# A nanobody against a Bacteroidota nucleotidyltransferase domain

A site made largely of loops, with charged side chains beside nonpolar ones, poses an awkward problem: a binder must cover the greasy groups while compensating the polar ones for the water they lose. The target here, a nucleotidyltransferase domain-containing protein from Bacteroidota, presents such a surface.

Target sequence: MFGLKDSDIEAMNHVLRAFPGIEEAVIFGSRAMGNYRRGSDVDIALFGEGVDVDTAQKVAWQLNEETLMPYRFDVLSYANISNPDLRDHIRRVGLTLYSTNPHRIAGEPVEEYLKSK

Starting nanobody: QVQLVESGGGLVQAGGSLRLSCAASGSIFNIDSMGWYRQAPGKERELVAAIKRRGFTLYADSVKGRFTISRDNAKNTVYLQMNSLKPEDTAVYYCNFIDWDDSSGYRDYYEYWGKGTPVTVSS

Predicted starting complex, target first:
Amino acid sequence: MFGLKDSDIEAMNHVLRAFPGIEEAVIFGSRAMGNYRRGSDVDIALFGEGVDVDTAQKVAWQLNEETLMPYRFDVLSYANISNPDLRDHIRRVGLTLYSTNPHRIAGEPVEEYLKSK
Amino acid sequence: QVQLVESGGGLVQAGGSLRLSCAASGSIFNIDSMGWYRQAPGKERELVAAIKRRGFTLYADSVKGRFTISRDNAKNTVYLQMNSLKPEDTAVYYCNFIDWDDSSGYRDYYEYWGKGTPVTVSS
């Protein structure tokens, strides 16, 4: 899924669970659209109350520096994105990686999460 | 072409020590992680220890407190200090490097493996 191994996804979820404010983490960019290369960045948008730029930076640090995955991770707080084209891209192509809602499954469109807000 | 050159293996009595080294040569871009794996006869290869460029380390539970990984970034070399060796540590030890390539305008990574260095711990 997303051109990532199951062990990669589990390692990412382990990091995300450590941040209780994160309600939803969403893959966007080439790995969501399916036009990625093997070494493509992993682009993640975080959703949740209190999930600010500092939270996104801490998540990025852990994924990049404190795991053995060979990817570069780019992590954003969705609420703090001012670029409307980027927000639209995430809404349009974003797919759930991680959710605190047990009824949501990895790979579901982020639009379904956003409709519930 | 990248080559990994391992050294420091051999035969040692239980309780003894060995220090493994692995140096990379050739067209290296930017080594992110360096690690040691081992494979005993009839078993699958397993991670022993790994170290990231900025110093994060990870150890298998079976070697924690006995083995220490370190790296020299200027020499593209990784080391494994193995103390208090046990017969269960007997295996072929392989080094592994992950190398990030940003030089072509596209991001990619390469994985390099050593040929392995045998370690035998006699009881």
């Amino acid at each position: 899924m997303f051109g990532l191994k199951d062990s990669d996804i589990e390692a990412m979820n382990h990091v995300l669970r450590a941040f209780p404010g994160i309600e939803e983490a969403v893959i966007f960019g080439s790995r969501a659209m399916g036009n990625y290369r093997r070494g493509s960045d992993v682009d993640i948008a975080l959703f949740g109350e209190g999930v600010d730029v500092d939270t996104a930076q801490k998540v990025a640090w852990q994924l990049n520096e404190e795991t053995l995955m060979p990817y570069r991770f780019d992590v954003l707080s969705y609420a703090n994105i001012s670029n409307p084209d980027l927000r639209d891209h995430i809404r349009r192509v974003g797919l759930t990686l991680y959710s605190t809602n047990p009824h949501r499954i990895a790979g579901e469109p982020v639009e379904e999460y956003l409709k519930s807000k | 072409q990248v080559q990994l050159v391992e050294s420091g293996g051999g035969l040692v009595q239980a309780g003894g020590s060995l220090r493994l080294s692995c140096a990379a040569s050739g067209s290296i871009f930017n080594i992110d992680s360096m690690g040691w794996y081992r494979q005993a006869p009839g078993k699958e290869r397993e991670l022993v220890a790994a170290i990231k460029r900025r110093g994060f380390t990870l150890y298998a539970d079976s070697v924690k407190g006995r083995f220490t990984i370190s790296r020299d970034n200027a020499k593209n070399t990784v080391y494994l200090q193995m103390n208090s060796l046990k017969p269960e540590d007997t295996a072929v030890y392989y080094c592994n490097f992950i190398d990030w390539d940003d030089s072509s305008g596209y991001r990619d990574y390469y994985e390099y493996w050593g040929k392995g260095t045998p370690v035998t711990v006699s009881s």

All structures and outcomes below are predictions from models, untested by experiment. Numbering is sequential along each chain and follows no antibody scheme. Each variant is made from, and compared with, the best design so far, called the reference.

## The charged contacts

The first variant combines R to N at position 54, in CDR2, with D to E at positions 102 and 108, in CDR3. The old residues form salt bridges with target E65, R72 and R38, respectively. The combination is likely an improvement and becomes the reference.

All three bridges disappear, but binder N54 hydrogen-bonds to the side chain and backbone of target E65, and binder R107 gains hydrogen bonds to the target backbone at P70 and Y71. These bonds may outweigh the lost ion pairs, although no single replacement can be credited.

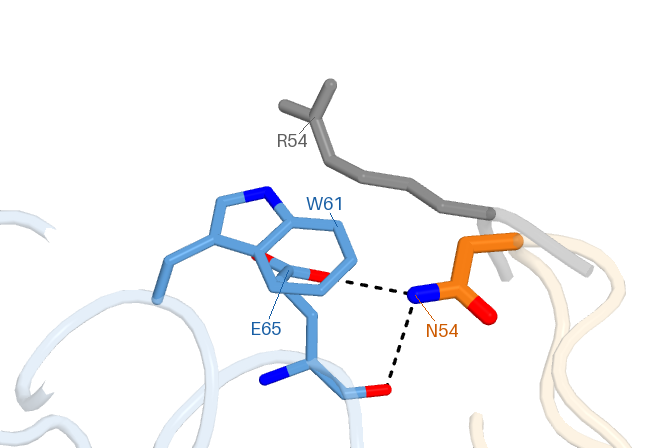
R to N at position 54 is shown near target W61 and E65, with the old side chain gray, the new one orange and target residues blue. Dashes in these pictures mark polar contacts in a single prediction; some don't hold up in repeat predictions, and the text doesn't count them.

## CDR3 and the target loops

The next replacements are T to A at position 57, which has no steady contact, and W to Y at position 100, which grazes target P70. The variant is predicted to bind about as well as the reference, which stands. Binder Y100 rests against target P70 while binder N54 loses its backbone bond, so gains and losses may cancel.

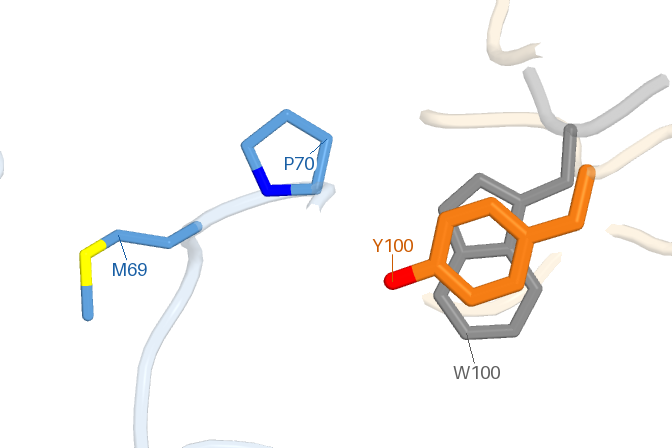
W to Y at position 100 is shown with target M69 and P70.

Another variant makes Y to Q at positions 106 and 109 and Y to W at position 110. The tyrosines at 106 and 110 touch target R37 and, lightly, R38. Binder Y109 lies against target R38, G39, P70 and Y71, with a backbone hydrogen bond to R38. The models flag a possible large loss of affinity. No reliable bound arrangement emerges; losing the broad contact of Y109 is a plausible cause, not isolated here.

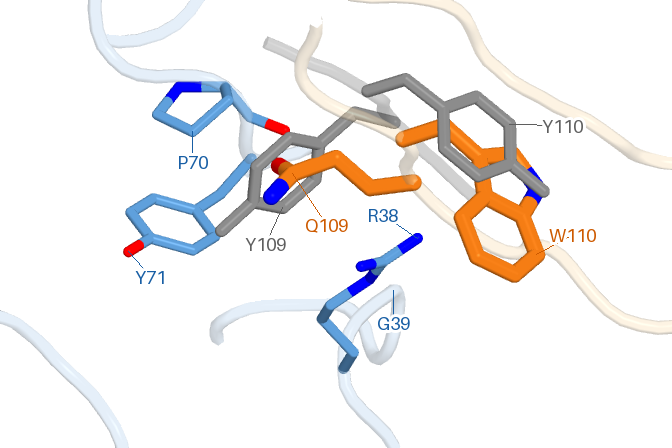
Y to Q at position 109 and Y to W at position 110 are shown with target R38, G39, P70 and Y71.

## CDR1 and the surface around target L68 and P70

S to V at position 33 replaces a serine with no lasting target contact. It is likely an improvement and is carried forward. The valine meets target L68, probably extending the nonpolar cover that binder L47, A50 and L58 provide.

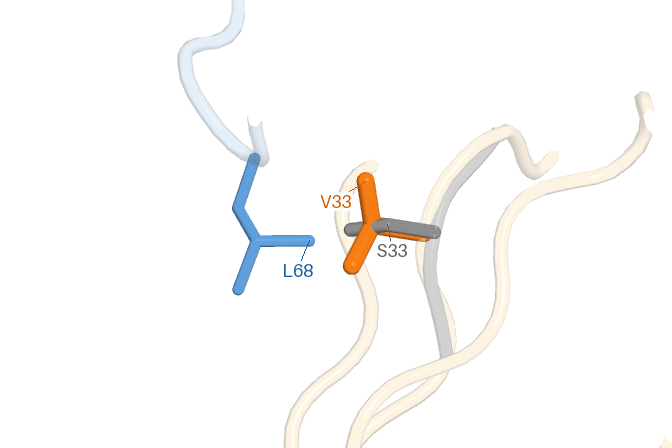
S to V at position 33 is shown with target L68.

Next door, D to L at position 32 replaces another residue without a steady partner. This variant is predicted to be a much weaker binder than the reference. The leucine reaches target P70, but binder R107 loses both bonds to the target backbone, pairing with target D41. The added contacts may come at the expense of better ones in CDR3.

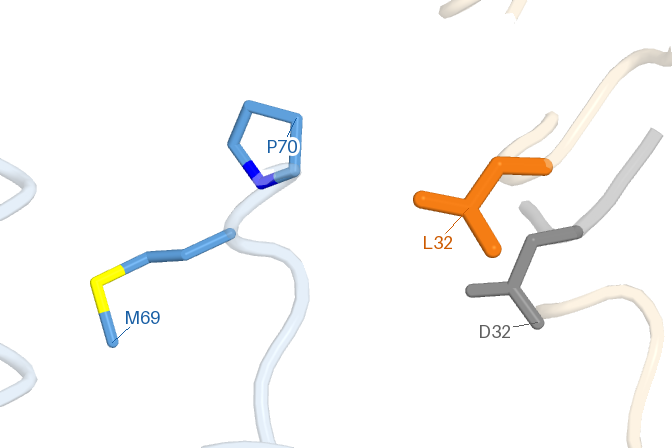
D to L at position 32 is shown with target M69 and P70.

V to T at position 33, I to S at position 98 and Y to D at position 109 come together. The valine touches target L68, the isoleucine brushes target L68 and P70, and the tyrosine spans the two target loops. The prediction warns of a steep fall in affinity, with no dependable placement of the nanobody. All three replacements add polarity, which may suit this patch poorly.

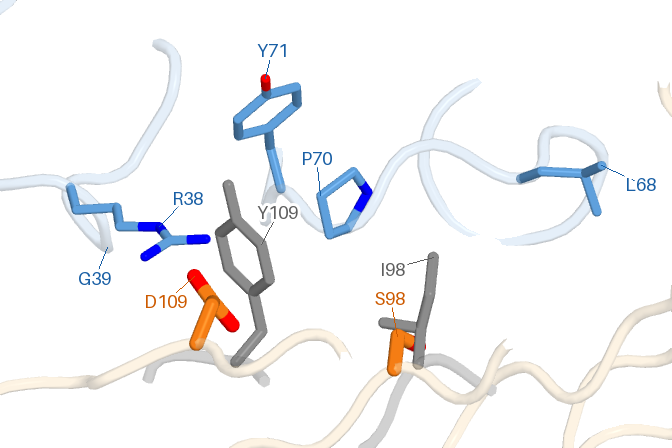
Y to D at position 109 and I to S at position 98 are shown with target R38, G39, L68, P70 and Y71.

Three reversions follow: V to S at position 33 and E to D at positions 102 and 108. In the current reference, V33 touches target L68, E102 now forms a salt bridge with target R72, and E108 has no steady partner. The set is likely a major setback. Binder S33 leaves target L68, D102 only skims target R72, and binder R107 loses contacts too. Reduced side-chain reach is a reasonable explanation.

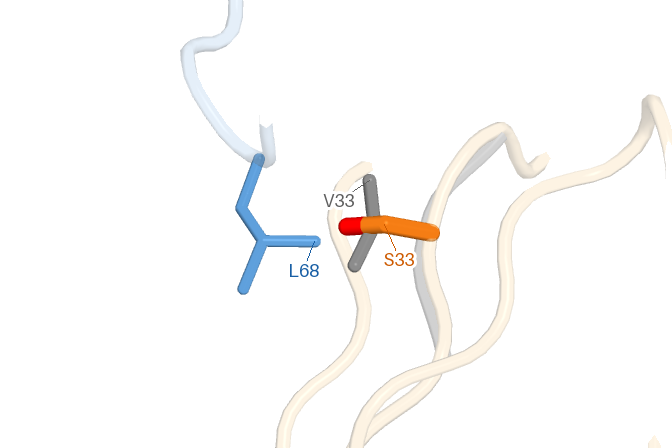
V to S at position 33 is shown with target L68.

## Between target R38 and R72

One variant joins V to I at position 33, L to H at position 58 and Y to D at position 109. The first two old residues contact target L68, while the tyrosine bridges the loops. Binding is predicted to be far weaker than in the reference, and no trustworthy complex emerges. Tyrosine 109 is missing from every such case so far, which casts suspicion on its removal.

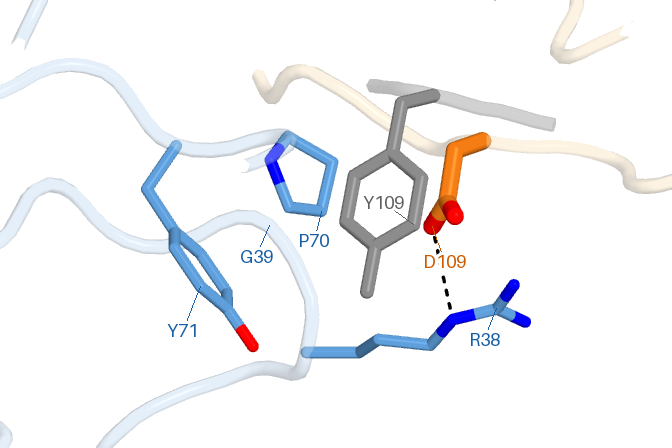
Y to D at position 109 is shown with target R38, G39, P70 and Y71.

Y to M at position 109 changes that bridging residue alone. The models point to a possible large affinity loss. Methionine still touches target R38, P70 and Y71, but the backbone hydrogen bond and the contact with target G39 are gone. A flexible chain probably seats this part of CDR3 less well than a flat ring.

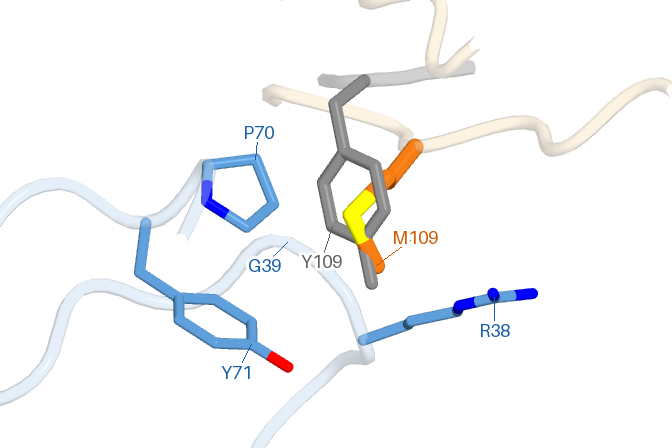
Y to M at position 109 is shown with target R38, G39, P70 and Y71.

W to I at position 100 is paired with R to Y at position 107. The tryptophan grazes target P70; the arginine bonds to the target backbone at P70 and Y71 and lies against target R72. The pair is likely an improvement and becomes the reference.

Binder I100 remains marginal, while Y107 keeps the bond to target P70 and rests on target G39 and R72. Binder V33 loses its contact with target L68. Relief of repulsion between two arginines may explain the gain, though neither replacement is tested alone.

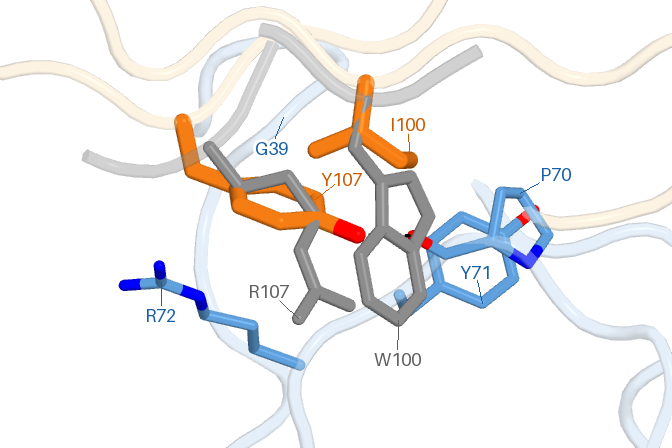
R to Y at position 107 and W to I at position 100 are shown with target G39, P70, Y71 and R72.

## The margins of the interface

D to L at position 32 returns on this new background, where the aspartate still lacks a steady contact. The variant is a weaker predicted binder than the reference. Leucine only brushes target M69 and P70, and the contacts do not explain the loss.

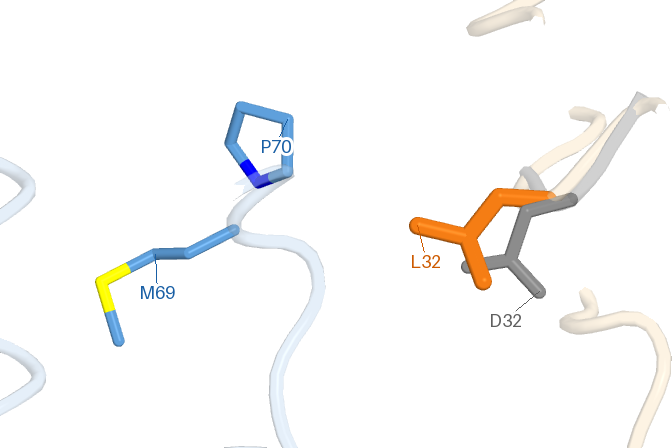
D to L at position 32 is shown with target M69 and P70.

The same replacement then accompanies F to S at position 29, another residue without a stable target contact. A large loss of affinity is flagged in the prediction. The nanobody shifts, its L32 grazes target P102, and its L47 leaves target L68. The original residues may help to shape CDR1.

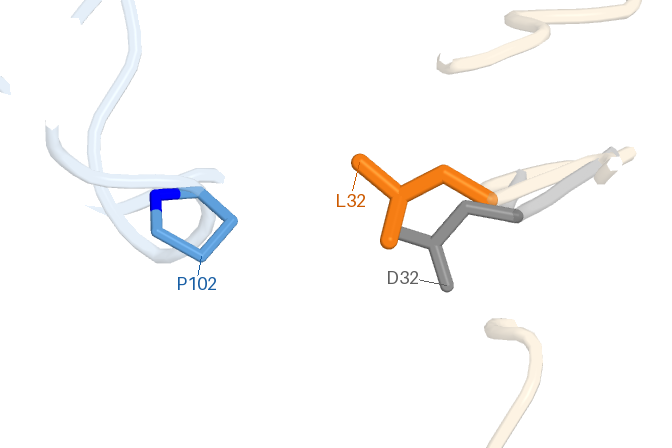
D to L at position 32 is shown near target P102, with the old binder laid onto the new pose.

D to E at position 99 lengthens a CDR3 side chain with no regular partner on the target. It is likely a wash and is not kept. Glutamate finds no partner either.

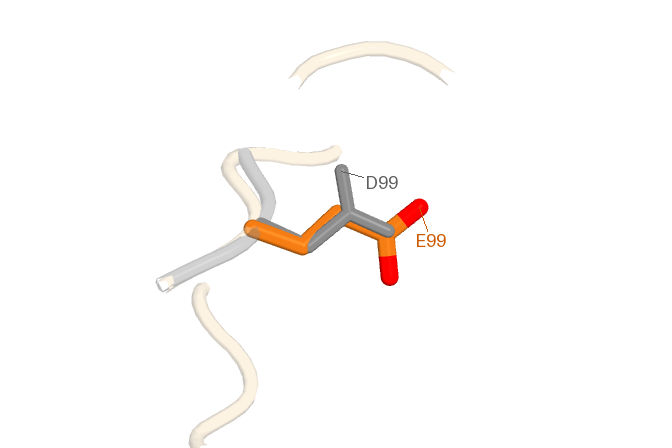
D to E at position 99 is shown, with no target residue near enough to draw.

D to L at position 32, at the unengaged aspartate, is now combined with L to K at position 58, which touches target L68. The variant is expected to bind about as effectively as the reference, which stays. Binder L32 again skims target M69 and P70. Binder K58 keeps the contact with target L68, presumably through its hydrocarbon stem, and binder K52 joins it. This may offset the cost of L32.

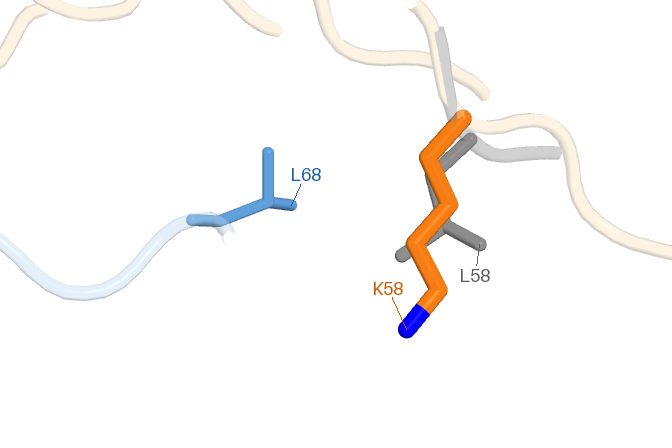
L to K at position 58 is shown with target L68.

## The CDR3 tyrosines

Y to M at position 109 is repeated on this reference, where the tyrosine contacts target R38, P70 and Y71. The models signal a possible affinity loss. Methionine keeps these contacts and adds target G39, and binder E111 gains a salt bridge to target R38. Yet the backbone hydrogen bond vanishes again, suggesting that extra contacts cannot replace the geometry tyrosine provides.

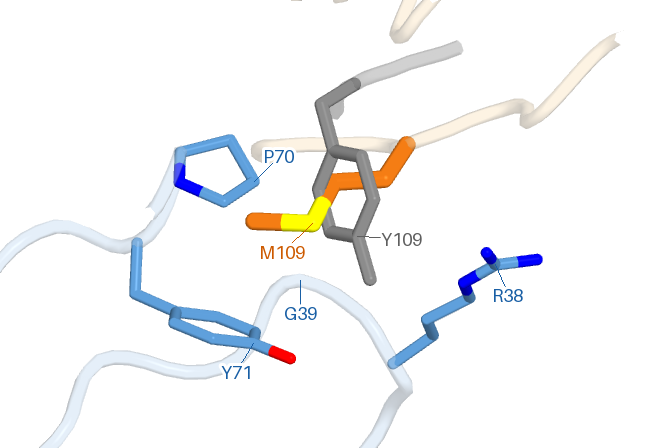
Y to M at position 109 is shown with target R38, G39, P70 and Y71.

Y to L at position 107, E to T at position 108 and Y to D at position 109 alter a continuous stretch. Both tyrosines span the target loops, and the glutamate now pairs with target R37. The combination is likely a severe setback. No credible bound structure results, consistent with the loss of two rings and a salt bridge, whose shares cannot be separated.

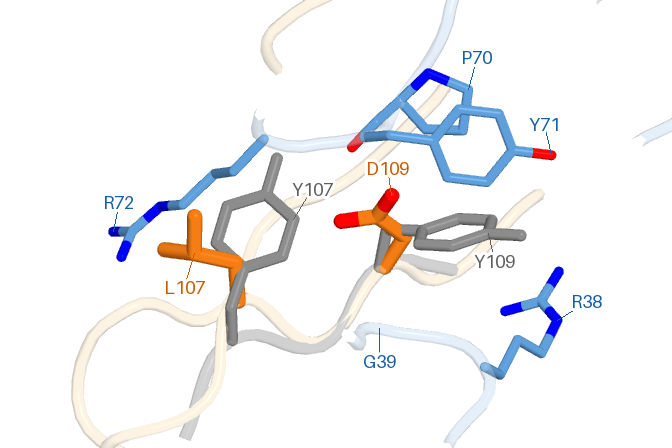
Y to L at position 107 and Y to D at position 109 are shown with target R38, G39, P70, Y71 and R72, the variant laid onto the earlier design's pose.

## The whole interface

The best design is the reference that acquires I100 and Y107, also carrying V33, N54, E102 and E108. It is predicted to be far better than the start, and its interface is modelled with confidence.

Final nanobody: QVQLVESGGGLVQAGGSLRLSCAASGSIFNIDVMGWYRQAPGKERELVAAIKRNGFTLYADSVKGRFTISRDNAKNTVYLQMNSLKPEDTAVYYCNFIDIDESSGYYEYYEYWGKGTPVTVSS

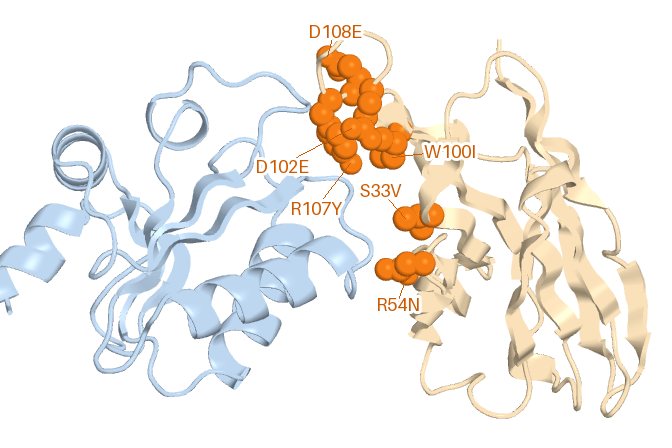
The final complex is shown with the target pale blue, the binder pale orange and side chains that differ from the start as orange spheres.

The predictions favor tyrosines across the target loops. Binder Y109 has the strongest support, with Y107 beside target R72 and Y106 against target R37. They also favor hydrocarbon at binder positions 47, 50 and 58 around target L68, and valine at 33, although its contact does not persist. Binder K52 and N54 supply hydrogen bonds to the target backbone, F56 covers target E66 and T67, and glutamates at 102 and 108 reach target R72 and R37.

The models disfavor replacing Y109, even with nonpolar methionine, and generally disfavor leucine at position 32. More tentatively, they argue against shortening the two glutamates or placing positive charge beside target R72.